The target is a GFA family protein from Gammaproteobacteria.

Target sequence: MKDYAKGSCLCKNIQFRINFPSKWVAHCHCEKCRKTHGAGYVTWVGIEDSKFHITTGEKIVQWYKSSAEAQRGFCQSCGSSLFFKSSEWPNEIHIALGVFDDPMDKSPSNNAFFENHVDWMPIDEQLNIVNP

Starting binder sequence: GRRVSEAEYDELYQMFAFALSPDEREHMQRGPASIDAAELRRLFERNAPRFSKRNKERVREIIRRLA

The predicted pose of the binder on its target:
Amino acid sequence: MKDYAKGSCLCKNIQFRINFPSKWVAHCHCEKCRKTHGAGYVTWVGIEDSKFHITTGEKIVQWYKSSAEAQRGFCQSCGSSLFFKSSEWPNEIHIALGVFDDPMDKSPSNNAFFENHVDWMPIDEQLNIVNP
Amino acid sequence: GRRVSEAEYDELYQMFAFALSPDEREHMQRGPASIDAAELRRLFERNAPRFSKRNKERVREIIRRLA
Repeated sequence: MKDYAKGSCLCKNIQFRINFPSKWVAHCHCEKCRKTHGAGYVTWVGIEDSKFHITTGEKIVQWYKSSAEAQRGFCQSCGSSLFFKSSEWPNEIHIALGVFDDPMDKSPSNNAFFENHVDWMPIDEQLNIVNP
Repeated sequence: GRRVSEAEYDELYQMFAFALSPDEREHMQRGPASIDAAELRRLFERNAPRFSKRNKERVREIIRRLA
């Protein structure tokens, strides 16, 4: 397995790379994730800041401050929701697993904020269930 | 006691990431040396009801090895 993974937004104007190992992979059921992505949950990858590099289009990433602690990065050209940063997670950036073009080195381990899950979305009940 | 290996550290951070406070995350990010058996036991007892059976067993195995 190669020691990195690449990803991009829908229009490809934003491209990025991460170096393995990733820190974690988890499904987030929180309402903000569901509304931001139009989804029943969002699968995120936690990455140490020093292992993440935007290789193309850094200036077209737009950041929306979604709370006092957090901001969400999306492509201002095509709208792809890509990134999450928060002071609750020092030294980490979170990247939606769905925008990677290469395989990830970890599988999902947690259903986070599970109290907010929606009935119409099937879940993997074999994962940890966490309500932060 | 014994030290947490790099592989065990990787597993533990993934299992506990959402169960840690910001200060606990920053501390644990210092690497394997930041984790001893007493701290791991304390974190596990606080969070165990939400862990899968497999992950509970794995954490208990690591705690026993560190003792």

Every structure and binding effect described here is a computed prediction, not a measurement.

Does the replacement p.Arg25Gln in the starting binder carry a predicted binding penalty?

Result: Yes, a large one, and the starting design remains the incumbent, the best so far. Arg25, in binder helix 2, hydrogen-bonds to the backbone of target Glu88 and lies against target Trp89. The variant cannot be placed reliably. Shorter and uncharged, glutamine probably cannot both reach that backbone and cover the ring.

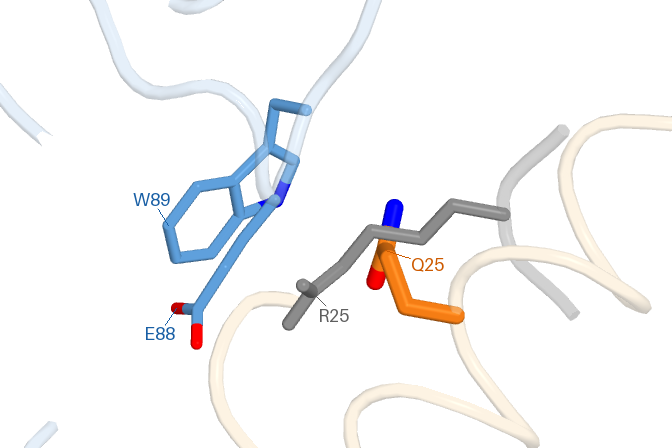
The p.Arg25Gln site beside target Glu88 and Trp89, with the old side chain gray, the new one orange and target residues blue. The close-ups each come from a single predicted structure, whose polar contacts are dashed; a bond that most other predictions lack is treated as absent in the text.

Hypothetically, would p.Gln14Glu/p.Ala17Asp make the binder worse or better at binding?

Result: Far worse, by prediction, with no dependable binding arrangement. In binder helix 1, Gln14 hydrogen-bonds to the backbone of target Val25, while Ala17 rests against target Trp24 and Trp89. Glutamate lacks the amide's hydrogen-bond donor, and aspartate brings charge to an aromatic patch. Either could be responsible.

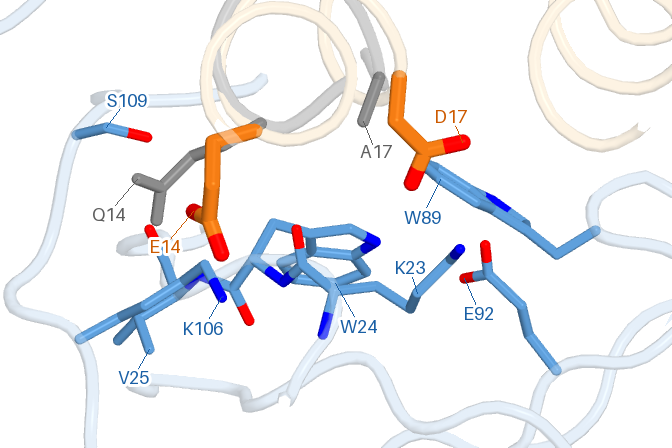
The p.Gln14Glu/p.Ala17Asp variant laid onto the incumbent's pose, near target Trp24, Val25, Trp89 and Lys106.

Is the p.Phe18Leu variant a weaker or stronger predicted partner for the target?

Result: Weaker, it appears. Phe18, in binder helix 1, nestles among target Trp24, Ala26, Trp89, Ala112, Val130 and Pro132. Leucine no longer reaches Ala112 or Pro132, and binder Gln14 loses its bond to target Val25. This broad hydrophobic pocket seems to need the larger ring to fill it.

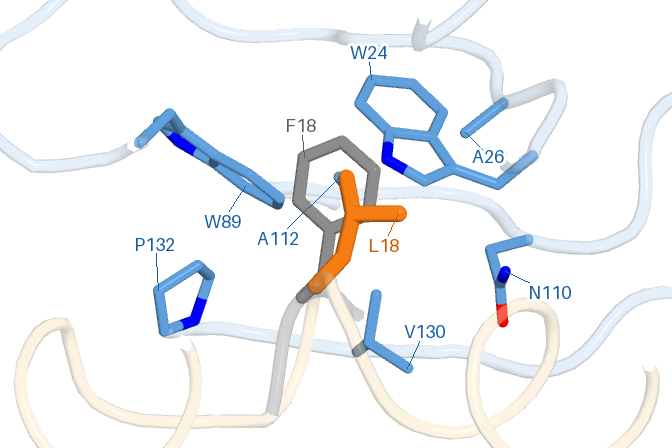
The p.Phe18Leu site among target Trp24, Ala26, Trp89, Ala112, Val130 and Pro132.

Is any binding penalty predicted for p.Gln14Asn?

Result: None; it is a bonus, and this design becomes the incumbent. The shorter amide keeps the hydrogen bond to the target's Val25 backbone and its contacts with Trp24 and Lys106, though not Ser109. Binder Asp10 loses its salt bridge to target Lys106, but the backbone of binder Met15 now bonds to target Asn110 and Asn128, and binder Ser52 to the backbone of target Gln126. Asparagine may let helix 1 sit closer.

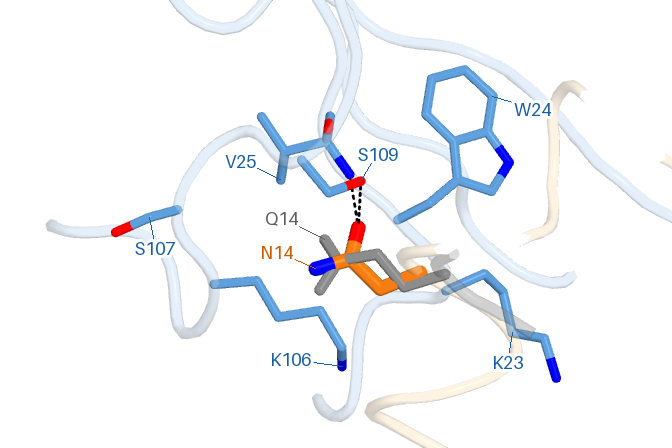
The p.Gln14Asn site with target Trp24, Val25, Lys106 and Ser109.

Would p.Arg3Glu/p.Arg50Gln be expected to worsen or improve binding?

Result: Improve it, and both replacements are carried forward. Binder position 3, in a loop, makes no lasting target contact either way. At position 50, in helix 3, glutamine preserves the backbone pairing with target Ile129 and the contact with Val130, and adds a hydrogen bond to the Asn131 backbone. That bond could explain the gain, but neither replacement is tested alone.

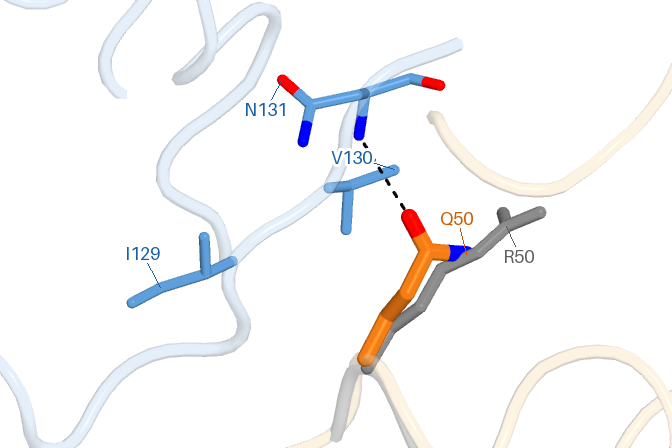
The p.Arg50Gln site with target Ile129, Val130 and Asn131.

Does p.Gln29Met make a weaker or stronger partner in the model?

Result: Apparently neither, so the incumbent stays. Gln29, in binder helix 2, hydrogen-bonds to target Asn91, Glu92 and the Pro90 backbone. Methionine instead leans against target Lys23, Glu48 and Glu92. Its long, flexible chain seems to recover through surface contact about what it gives up in hydrogen bonds.

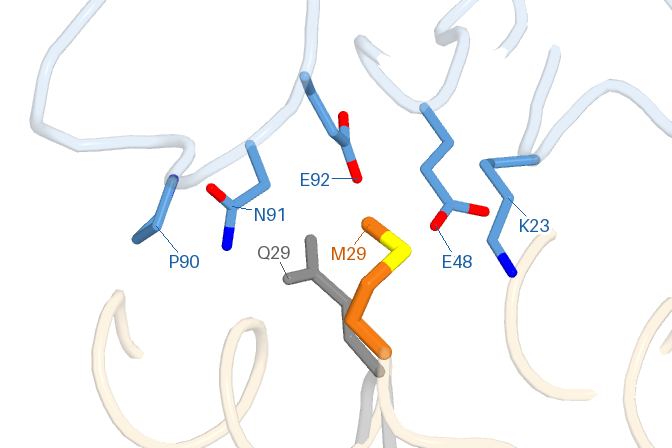
The p.Gln29Met site with target Lys23, Glu48, Pro90, Asn91 and Glu92.

Is there a computed binding cost to p.Asn14Met?

Result: Yes, a heavy one. Methionine still touches target Trp24 and Lys106 and adds Ser109, but it cannot make the hydrogen bond to the Val25 backbone. Neighbouring binder Met15 also loses its bond to target Asn110. Both glutamine and asparagine can bond to Val25, which suggests that extra contact cannot substitute for an amide here.

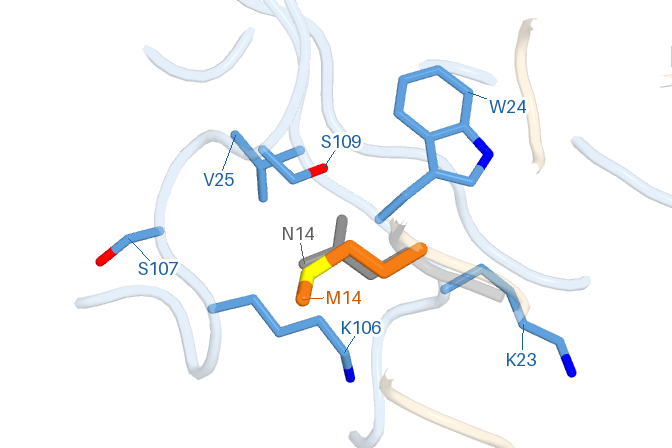
The p.Asn14Met site with target Trp24, Val25, Lys106 and Ser109.

Would predicted binding be worse or better with p.Glu26Tyr/p.Gln50Phe/p.Arg54Gln?

Result: Worse. In binder helix 2, Tyr26 settles against target Pro90, which glutamate only grazes. Phe50 keeps the backbone pairing with target Ile129 but loses the Val130 contact and the Asn131 bond. In helix 4, Gln54 gives up arginine's faint contact with target Gln126. The losses may outweigh the gain, though their shares cannot be separated.

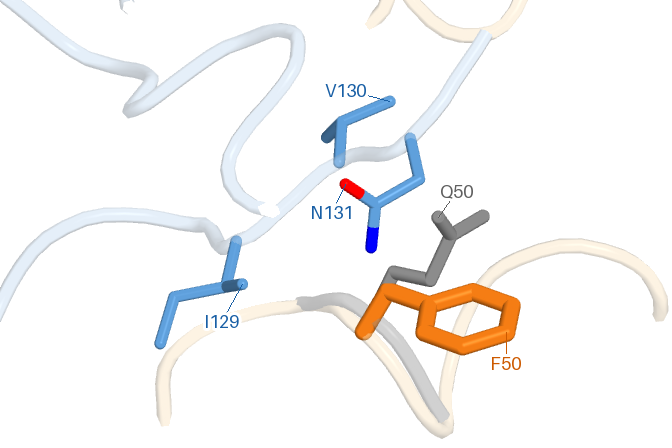
The p.Gln50Phe site with target Ile129, Val130 and Asn131.

Is p.Tyr13Gln/p.Phe18Arg/p.Gln50Ser expected to be a weaker or stronger partner?

Result: Much weaker, it appears, and no credible complex emerges. In the incumbent, Tyr13 of helix 1 lies against target Lys23 and Trp24 and hydrogen-bonds to Glu92. The variant removes that ring, puts a charge where Phe18 fills the hydrophobic pocket, and shortens the side chain that reaches target Asn131. Given the cost of even leucine at 18, arginine is a likely contributor.

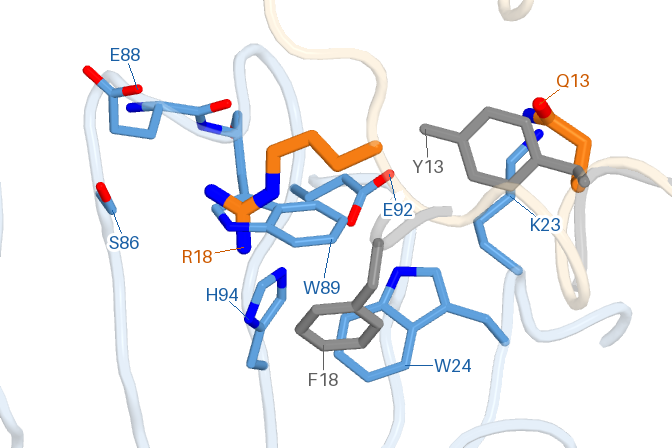
The p.Tyr13Gln and p.Phe18Arg sites, with the variant laid onto the incumbent's pose, near target Lys23, Trp24, Trp89 and Glu92.

Does the model assign any binding penalty to p.Glu26Met/p.Phe51Asn/p.Ser52Thr?

Result: Yes, a penalty. Binder Met26 makes firmer contact with target Pro90. In the loop between binder helices 3 and 4, Asn51 adds a hydrogen bond to target Asn128, which phenylalanine only touches, while Thr52 loses serine's bond to the target's Gln126 backbone. Binder Met15 also lets go of Asn128. The new bond may come at the expense of the surrounding network.

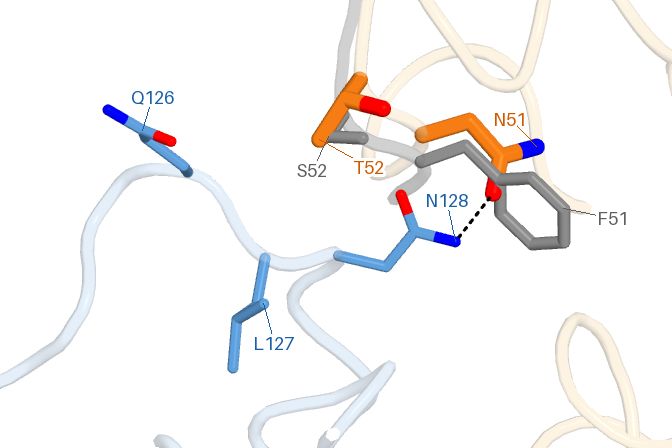
The p.Phe51Asn and p.Ser52Thr sites with target Gln126, Leu127 and Asn128.

In the model, would p.Asn14Leu/p.Arg25Met leave the binder worse or better at binding?

Result: Far worse, with its position on the target uncertain. Neither nonpolar side chain can supply its predecessor's hydrogen bond to the target backbone, at Val25 for binder position 14 and at Glu88 for position 25. Each position has already proved sensitive alone, so both may contribute.

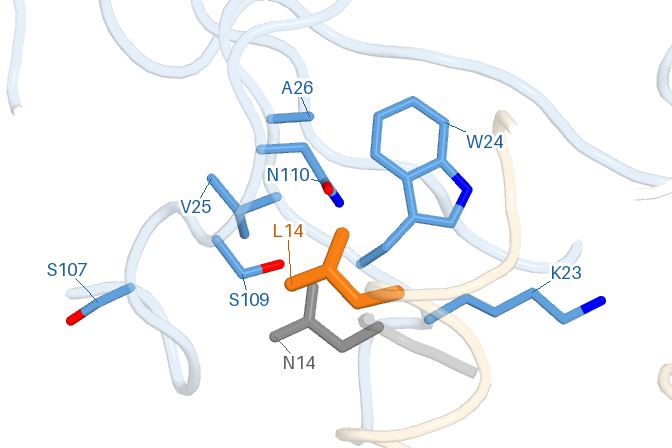
The p.Asn14Leu site with target Trp24, Val25, Ser109 and Asn110.

Is the p.Met15Lys/p.Phe18Ile/p.Gln50Asn variant predicted to be a weaker or stronger partner?

Result: Far weaker, and it finds no convincing fit. Met15, in binder helix 1, bonds to target Asn110 and Asn128 through its backbone, which lysine could also do, though with an added charge. Isoleucine probably underfills the pocket at 18, as leucine seems to, and Asn50 may fall short of target Asn131. No single cause is isolated.

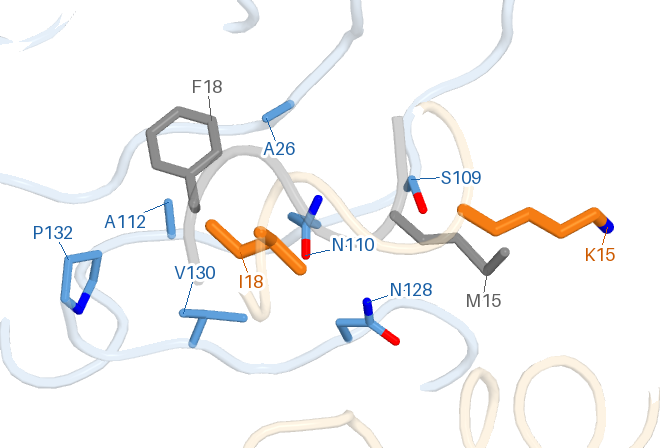
The p.Met15Lys and p.Phe18Ile sites, with the variant laid onto the incumbent's pose, near target Ala26, Asn110, Ala112, Asn128 and Val130.

Any predicted binding penalty from p.Tyr9Asp?

Result: Yes, a penalty. Tyr9, in binder helix 1, hydrogen-bonds to target Lys23. Aspartate has a charge that suits lysine but makes no stable target contact, presumably because it is too short. The salt bridge between binder Asp10 and target Lys106 returns, yet the design still falls behind.

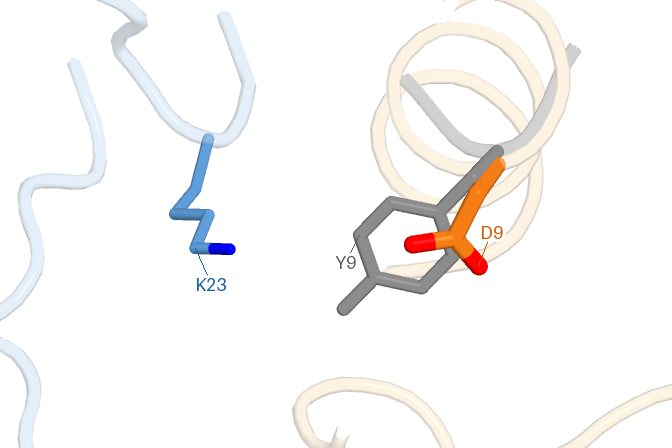
The p.Tyr9Asp site with target Lys23.

Hypothetically, would p.Glu26Trp/p.Phe51Tyr make for worse or better binding?

Result: Worse, the prediction says. Binder Trp26 lies against target Pro90, and Tyr51 keeps phenylalanine's contact with target Asn128. Elsewhere, binder Met15, Gln50 and Ser52 lose their links to target Asn128, Val130 and Gln126, respectively. The contacts at the replaced positions do not explain the decline, though added bulk may shift the binder.

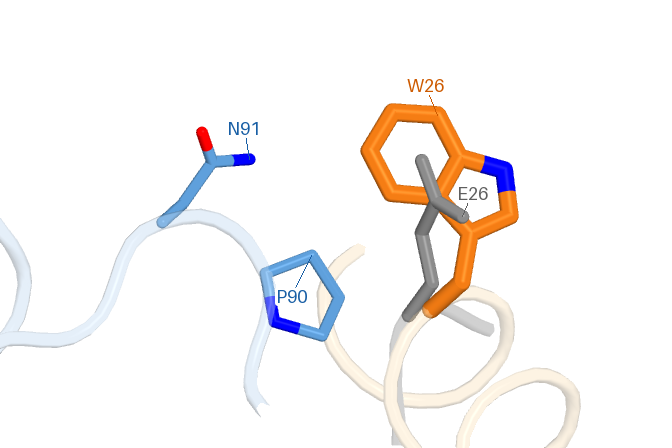
The p.Glu26Trp site with target Pro90 and Asn91.

Is p.Gln29Val/p.Phe51Ser a weaker or stronger partner, as computed?

Result: Much weaker, it appears. Binder Val29 only brushes target Asn91, and Ser51 scarcely reaches target Asn128. Binder Gln50 also loses its hold on target Val130 and Asn131. Unlike methionine, valine offers little in exchange for glutamine's hydrogen bonds. Lost reach at either position, or both, is a plausible cause.

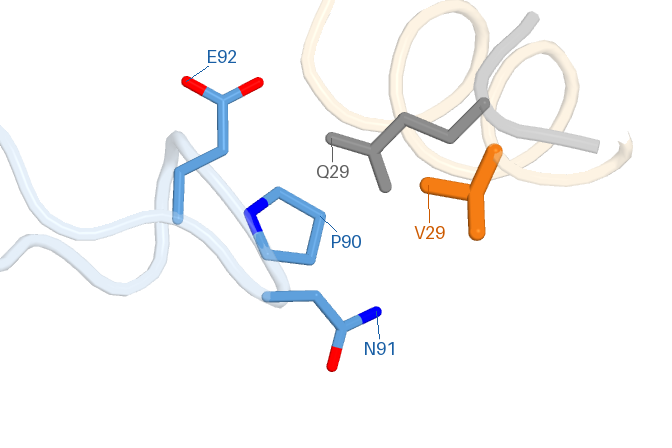
The p.Gln29Val site with target Pro90, Asn91 and Glu92.

Does p.Met15Ile/p.Ala17Val/p.Ala19Leu bring a predicted binding penalty?

Result: None; it brings a bonus, and this design becomes the incumbent. Binder Ile15 retains the backbone bonds to target Asn110 and Asn128, and Val17 stays against target Trp24 and Trp89. In the loop after helix 1, Leu19 reaches target Val130, which alanine does not steadily touch. Binder Asn14 gains a hydrogen bond to target Ser109, while Tyr9 and Tyr13 lose theirs to target Lys23 and Glu92. Fuller hydrophobic coverage around binder Phe18 may explain the gain, but the credit belongs to the set.

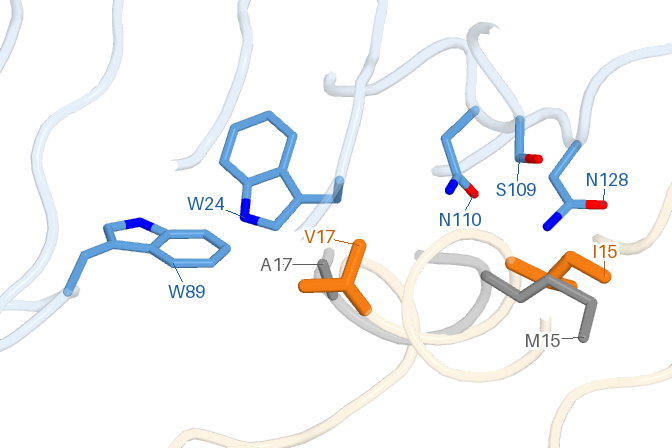
The p.Met15Ile and p.Ala17Val sites with target Trp24, Trp89, Ser109, Asn110 and Asn128.

The best design overall is therefore p.Arg3Glu/p.Gln14Asn/p.Met15Ile/p.Ala17Val/p.Ala19Leu/p.Arg50Gln. It is predicted to bind far better than the starting design, with a confidently modelled interface.

Final binder sequence: GREVSEAEYDELYNIFVFLLSPDEREHMQRGPASIDAAELRRLFERNAPQFSKRNKERVREIIRRLA

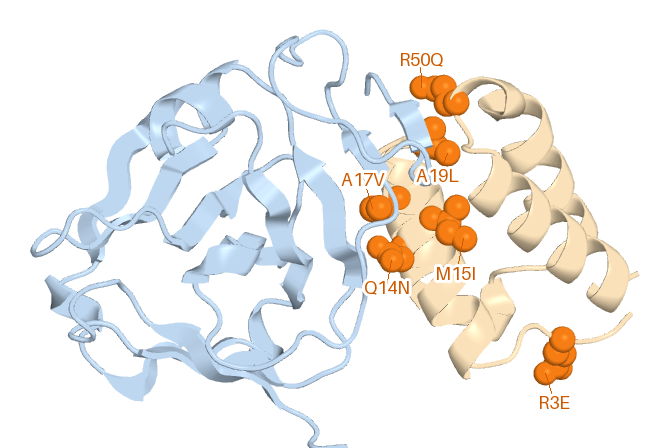
The whole final complex, with the target pale blue, the binder pale orange and the side chains that differ from the start as orange spheres.

For this target, the predictions favor a hydrophobic centre anchored by hydrogen bonds to the target's backbone. Binder position 18 calls for a large ring, phenylalanine, in the pocket around target Trp24, Trp89, Ala112 and Val130, with nonpolar Ile15, Val17 and Leu19 favored as a group. Position 14 calls for an amide, preferably asparagine, to bond to target Val25, and position 25 for arginine to span target Glu88 and Trp89.

At the edges, the predictions favor tyrosine over aspartate at binder position 9 and accept a long side chain, glutamine or methionine, at 29. Binder Gln50, Ser52, Arg54 and Asn55 hold the target's Gln126 to Ile129 stretch, largely through backbone atoms. The changes to avoid are removing the amide at 14, shortening 25 and shrinking 18. Charge at 17 or 18, larger hydrophobic residues at 26 and replacements of Phe51 also accompany weaker predicted binding, though each is tested only in combination.